User: One loop aspartate of the target, an L,D-TPase catalytic domain-containing protein from Paraburkholderia, meets three antibody side chains at once. What surrounds it?

Target: MVWIYKHESHKLYHDDEYITDTGYSGKGEHKDRHSSQYVRDKGPIPVGLYEITAPFPHPKTGRHSMRLNPVAGTSLGGRDGFMIHGDSIKEPGNASNGCIVLHLPYRQQIWNSGDRMLRVEHP

Starting antibody Fv: VH: EVQLVESGGGLVQPGGSLRLSCAASGFTFSDYKMHWVRQAPGKGLEWVSAIRHNGDKTYYADSVKGRFTISRDNSKNTLYLQMNSLRAEDTAVYYCARHLDSYSVSISGLAVWGQGTLVTVSS VL: DIQMTQSPSSLSASVGDRVTITCQASQDSKGPLNWYQQKPGKAPKLLIYDDSKLQTGVPSRFSGSGSGTDFTFTISSLQPEDIATYYCQQSYRGIYTFGQGTKVEIK

Modelled complex:
């Protein structure tokens, strides 16, 4: 079973269930834009399959940050360091250089599900 | 080759019970969410029930809740539908179905189907 | 629960015609919409999933589009082998719902 994050619509799915569209990946005009997925530090997380790792407190992104490790065959266009983490308190909506930003209840739901795979896809 | 083969259909009187089986082969059965879908003679498709890959969640159409029980035995690669308190409107061909693969459950629809087994509920 | 309403219930068209079938959901589930073909006496076959994605091995004359509550299935040039009943389907909170079906015949 797998979690799915969509480019453009920024919809999150698990199993057969729509979860939310309140997350984002990337910033500005490149936020969630499929055509920007290889724009360094601005585009959304590239299309592919990722392993979700255990939550940890991160000095910059805060509690319950989870690293996303690409599975073989996922092309990152030289980008790296993708995570799922929380939003900026100071600048909401601008916390991502490509990481997926989700509210804490959704991050907890992801980890508590026991399902450790995330697919990013377009459309 | 991937195969789903339903069995256990037949003639039963109203109020009776019947257990359907679906034998799976050619894939790792325990990785897949499974479904029952039925079709009354000359009518459209009606989804009946689903069960997660490990059996931890089950889902039912309102029309069968409390009367039908979906189950699976992953050691036997077999899906079951126990049908109790049968009614004339339960007369249908019953199909078992699977998603394309375990990574696409949320988006793939029902990609693999058996050929169905006929249940007739009549006096 | 979501109800799915297809239009039309049936149609007849000539070989080579463009055929359009619509599917309307009673509410926006935010979930993907799928399209199935069922030929007489056979199990259903998945054609289109996730609104517009073509299943492997399905001819390119089949397409799907739409969003929200309004979805469209198109056969760009009807062929004799396309005689079938077509169903839309969506899921909401783990419950699957099919449309009532659209029967397609050749004139």
């Amino acid at each position: 079973m797998v979690w799915i994050y969509k480019h453009e619509s920024h919809k999150l799915y698990h199993d057969d269930e729509y979860i939310t569209d309140t997350g984002y990946s990337g910033k500005g005009e490149h936020k969630d834009r499929h055509s920007s997925q290889y724009v360094r530090d601005k585009g959304p997380i590239p299309v592919g399959l990722y392993e979700i790792t255990a939550p940890f407190p991160h000095p910059k992104t805060g509690r319950h940050s989870m690293r996303l490790n690409p599975v073989a065959g996922t092309s990152l266009g030289g980008r790296d360091g993708f995570m799922i983490h929380g939003d900026s308190i100071k600048e909401p909506g601008n916390a991502s250089n490509g990481c997926i930003v989700l509210h804490l209840p959704y991050r907890q739901q992801i980890w508590n599900s026991g399902d450790r795979m995330l697919r990013v896809e377009h459309p | 080759e991937v195969q789903l083969v339903e069995s256990g259909g037949g003639l039963v009187q109203p109020g009776g019970s019947l257990r359907l089986s679906c034998a799976a082969s050619g894939f790792t059965f325990s990785d897949y969410k499974m479904h029952w879908v039925r079709q009354a003679p000359g009518k459209g498709l009606e989804w009946v029930s689903a069960i997660r890959h490990n059996g931890d969640k089950t889902y039912y159409a309102d029309s069968v809740k409390g009367r039908f029980t979906i189950s699976r035995d992953n050691s036997k690669n077999t899906l079951y539908l126990q049908m109790n308190s049968l009614r004339a409107e339960d007369t249908a061909v019953y199909y078992c179905a699977r998603h394309l693969d375990s990574y696409s459950v949320s988006i793939s629809g029902l990609a693999v189907w058996g050929q169905g087994t006929l249940v007739t509920v009549s006096s | 629960d979501i109800q799915m309403t297809q239009s039309p219930s049936s149609l007849s068209a000539s070989v080579g015609d463009r055929v359009t079938i619509t599917c309307q959901a009673s509410q926006d589930s935010k979930g993907p919409l799928n399209w199935y073909q069922q030929k007489p006496g056979k199990a259903p076959k998945l054609l289109i999933y996730d609104d517009s994605k073509l299943q492997t091995g399905v001819p390119s004359r089949f397409s799907g589009s739409g969003s929200g509550t309004d979805f469209t299935f198109t056969i760009s040039s009807l062929q004799p082998e396309d005689i079938a009943t077509y169903y839309c389907q969506q899921s909401y909170r783990g419950i699957y719902t099919f449309g009532q079906g659209t029967k397609v015949e050749i004139k």

Expert: That is D16, held by H:K33, L:S91 and L:Y96. Nearby strands present I4, Y13, K6 and E121. H: and L: mark the antibody's heavy and light chains, numbered sequentially; target residues have no prefix. Every structure and binding outcome here is computed, not measured.

User: Would H:H53->Y be preferred over the starting design?

Expert: No, neither is predicted to bind better. Histidine in CDR-H2 only grazes M1, while tyrosine packs against it and hydrogen-bonds to D115. These contacts bring no clear benefit, so the mutation is left behind.

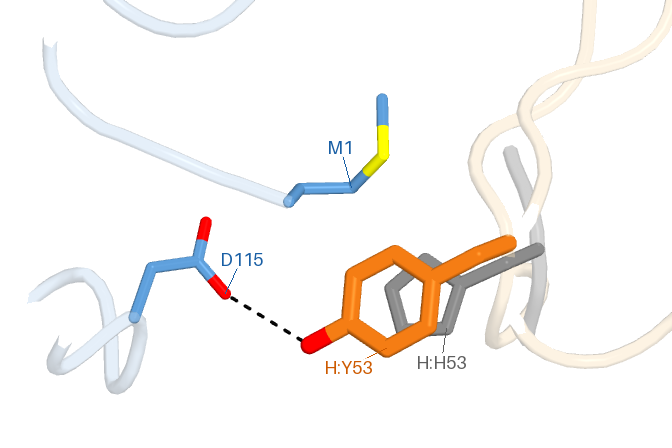
H:H53->Y beside M1 and D115, with the old side chain gray, the new one orange and target residues blue. Only one of the repeated predictions is pictured each time, with dashes for its possible hydrogen bonds; only those that persist from model to model count as bonds in the text.

User: Characterise the outcome of H:Y103->G/L:K53->N.

Expert: Predicted binding is greatly impaired, and the variant has no reliable placement. H:Y103 only brushes V2 and R119, but L:K53 in CDR-L2 forms a salt bridge with E121 and packs against P123. Losing that charge may matter, as may a floppier CDR-H3.

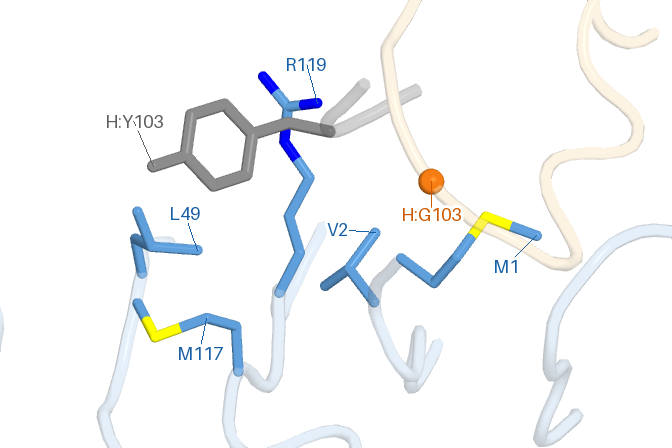
H:Y103->G overlaid on the earlier pose, near M1, V2 and R119.

User: Would swapping to H:S102->G/L:D50->S improve our hit?

Expert: No, it is a large predicted setback, with no dependable pose. H:S102 hardly reaches M1, whereas L:D50 pairs with K6. Serine cannot keep that salt bridge, a plausible cost, though the glycine could share the blame.

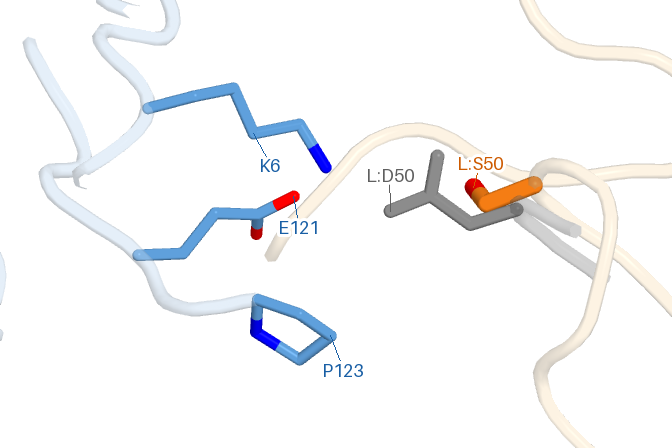
L:D50->S near K6, E121 and P123.

User: Judge L:G94->F: does binding drop?

Expert: Yes, predicted binding drops. This CDR-L3 glycine lies lightly against D16, and the phenylalanine variant cannot be placed with confidence. A bulky nonpolar ring probably suits this acidic loop poorly.

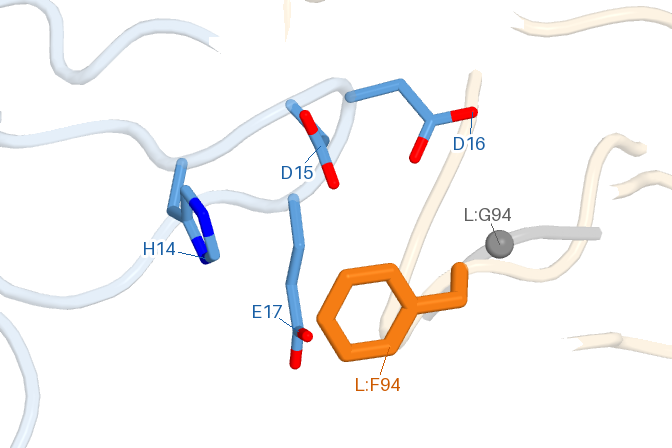
L:G94->F beside H14, D15, D16 and E17.

User: Would H:S106->G/L:K30->Y be preferred?

Expert: No, the starting design is predicted to bind better. H:S106 skims I4 and the stretch from Y13 to D16. L:K30 in CDR-L1 makes backbone hydrogen bonds with K11 and Y13 and rests on Y18. The variant's pose is uncertain, and either mutation could be responsible.

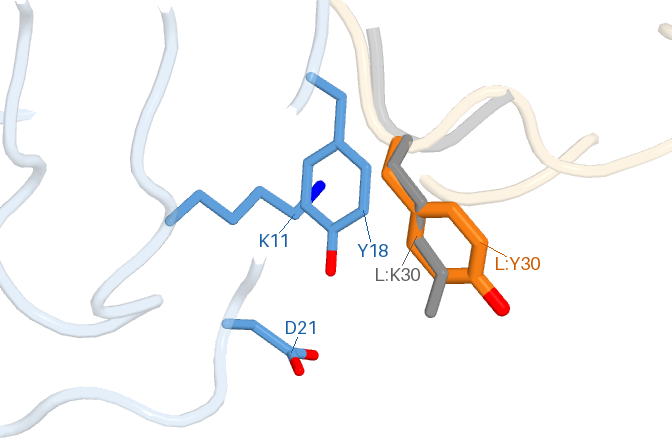
L:K30->Y overlaid on the earlier pose, near K11, Y18 and D21.

User: Characterise the outcome of H:V105->G.

Expert: Predicted binding is greatly improved, making this the best design so far. Valine packs against M1, while glycine only grazes M1, I4 and R119. Its neighbours gain: H:S104 makes a backbone hydrogen bond with R119, and H:S106 hydrogen-bonds to E121, although L:Y96 loses its packing against D16. Removing the branched side chain probably lets CDR-H3 settle along the target's strand.

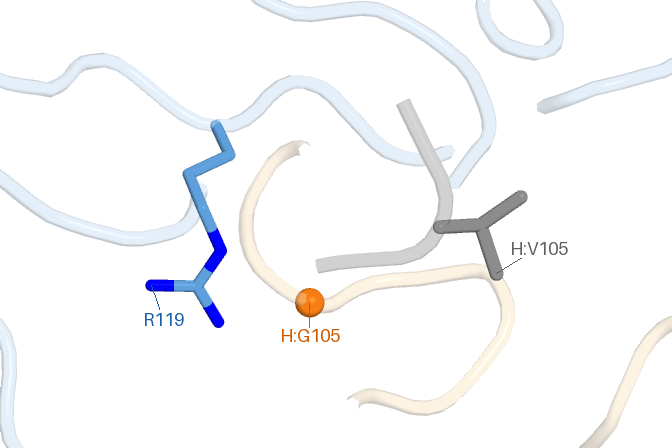
H:V105->G near R119, with the old binder overlaid on the new pose.

User: Would swapping to H:S106->V/H:I107->P improve our hit?

Expert: No, a large setback is predicted, with no trustworthy pose. Valine lacks the hydroxyl that reaches E121. Proline replaces an isoleucine nestled against M1, I4 and Y13, and constrains the backbone. Either could disturb CDR-H3.

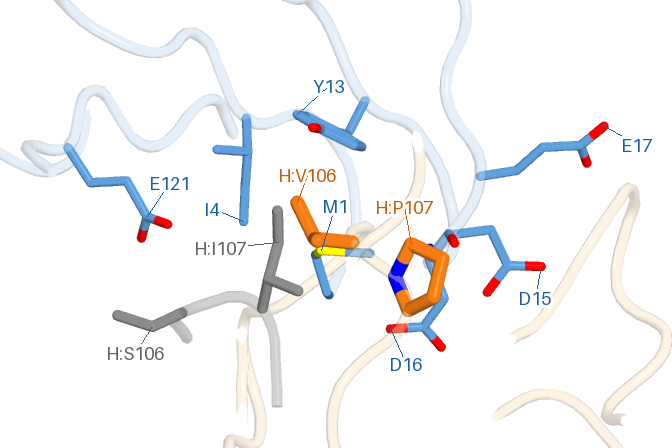
H:S106->V/H:I107->P overlaid on the earlier pose, near M1, I4, Y13 and E121.

User: Judge H:S104->R/L:G94->R: does binding drop?

Expert: No, predicted binding climbs, and both mutations join the best design so far. L:G94 scarcely reaches E17, but arginine packs against and forms salt bridges with D15 and E17. H:R104 trades serine's packing on L49 and bond with R119 for glancing contacts. Charge pairing at the acidic loop is the likelier cause, though neither mutation is tested alone.

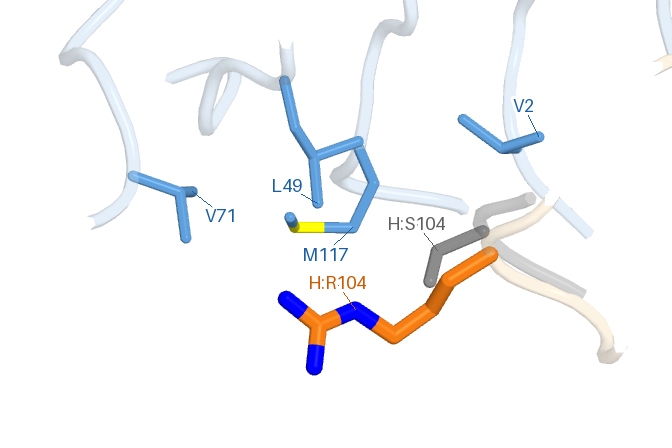
H:S104->R near V2, L49 and M117.

User: Would H:Y59->S/L:P32->R be preferred?

Expert: No, the best design so far is predicted to bind far better. H:Y59 packs against and hydrogen-bonds to D15; serine loses touch. L:R32 keeps proline's packing on Y13 but brings positive charge near K6, probably unfavorably. Also lost are the H:R52 bridge to D15, the H:H99 bond to D16 and the H:I107 packing on Y13.

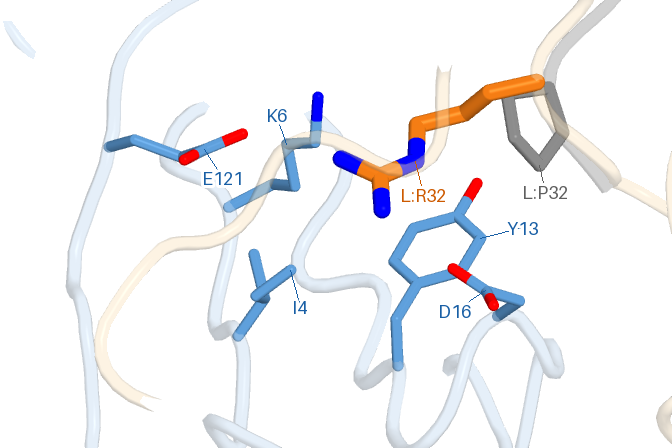
L:P32->R near K6, Y13 and D16.

User: Characterise the outcome of L:P32->V/L:R94->Y.

Expert: Predicted binding is severely impaired, and the pose is unresolved. Tyrosine cannot keep arginine's salt bridges with D15 and E17, which fits the earlier result with phenylalanine. Replacing the rigid proline against Y13 may also contribute.

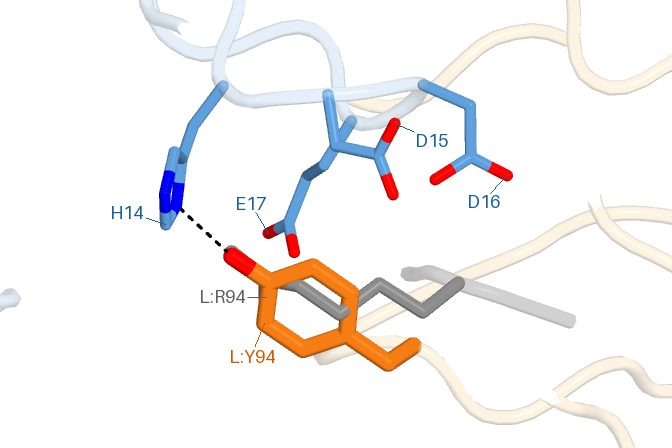
L:R94->Y beside D15, D16 and E17.

User: Would swapping to H:K33->I/L:K53->F improve our hit?

Expert: No, it is a major predicted setback, without a credible pose. H:K33 in CDR-H1 bridges D15 and D16, and L:K53 bridges E121. Hydrophobic replacements would leave these carboxylates short of charged partners, though the two costs cannot be separated.

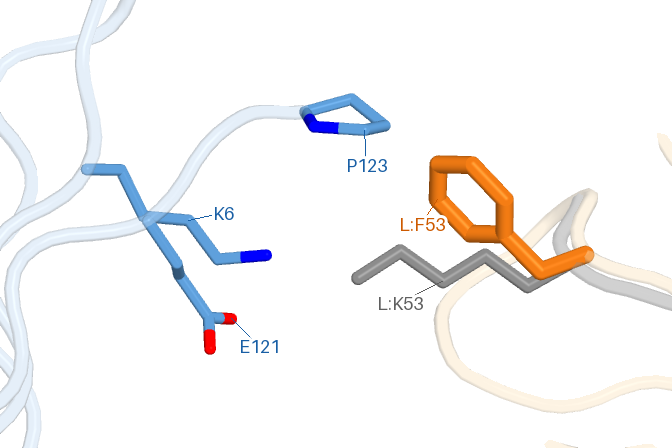
L:K53->F overlaid on the earlier pose, near K6, E121 and P123.

User: Judge L:S91->A: does binding drop?

Expert: Yes, predicted binding drops sharply. Serine hydrogen-bonds to the backbone of D16, while alanine merely brushes that residue. The L:K53 bridge to E121 also disappears, suggesting that this one hydroxyl helps position the light chain.

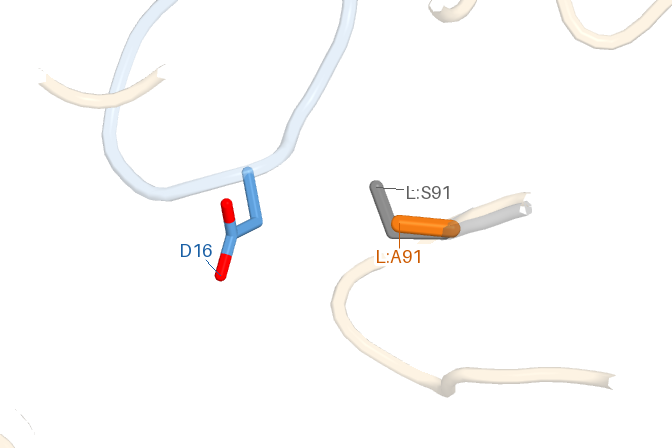
L:S91->A beside D16.

User: Would H:R104->L/H:S106->N be preferred?

Expert: No, the best design so far is expected to bind far better, and the variant's placement is doubtful. H:R104 only skims V2, L49, M117 and R119, while H:S106 bonds to E121. Asparagine is polar too, but may be too long here; the leucine could also be at fault.

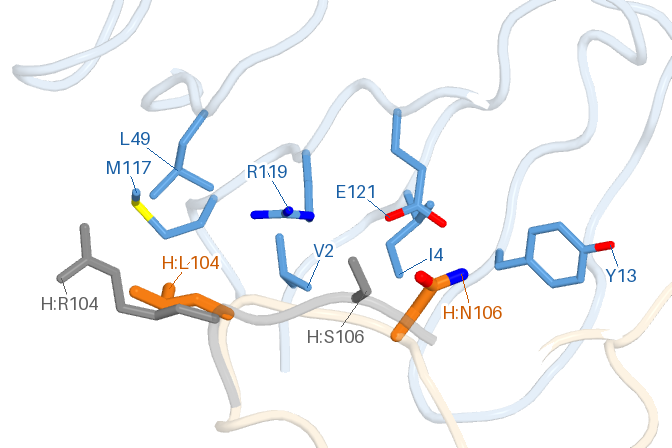
H:R104->L/H:S106->N overlaid on the earlier pose, near L49, R119 and E121.

User: Characterise the outcome of H:D101->Y/H:S108->N.

Expert: Predicted binding is improved, and both mutations are kept. Neither original CDR-H3 residue holds a lasting target contact, nor does the tyrosine, and asparagine only grazes D16. The contacts do not explain the gain. A better loop shape or less negative charge near an acidic site might.

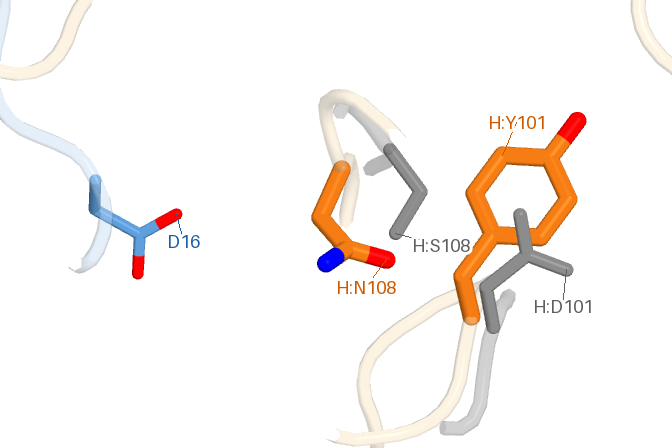
H:D101->Y/H:S108->N near D16.

User: Which design is best overall?

Expert: That last one, carrying H:D101->Y/H:S104->R/H:V105->G/H:S108->N/L:G94->R. It is predicted to bind far better than the start, with a confidently modelled interface.

Final antibody Fv: VH: EVQLVESGGGLVQPGGSLRLSCAASGFTFSDYKMHWVRQAPGKGLEWVSAIRHNGDKTYYADSVKGRFTISRDNSKNTLYLQMNSLRAEDTAVYYCARHLYSYRGSINGLAVWGQGTLVTVSS VL: DIQMTQSPSSLSASVGDRVTITCQASQDSKGPLNWYQQKPGKAPKLLIYDDSKLQTGVPSRFSGSGSGTDFTFTISSLQPEDIATYYCQQSYRRIYTFGQGTKVEIK

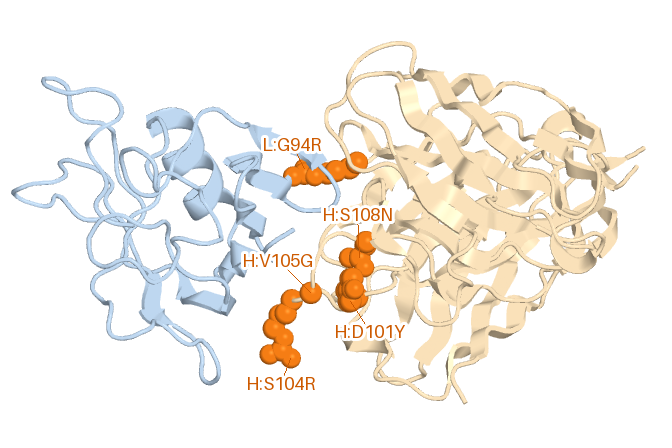
The final complex, with the target pale blue, the binder pale orange and side chains that differ from the start as orange spheres.

User: What does this target want from a binder?

Expert: The predictions favor surrounding the acidic D15, D16 and E17 with positive charges at H:K33, H:R52 and L:R94, and hydrogen-bonding groups at H:Y59, H:H99, L:S91 and L:Y96. They favor glycine at H:105, flanked by a backbone bond with R119 and a small hydroxyl at H:S106 for E121. Nonpolar H:I107 covers I4 and Y13, with L:P32 also against Y13, while L:D50 and L:K53 complement K6 and E121.

The clearest things to avoid are losing the L:S91 hydroxyl, restoring valine at H:105 and placing an aromatic ring at L:94. Removing salt bridges or adding positive charge beside K6 also looks costly, though that evidence comes only from paired mutations.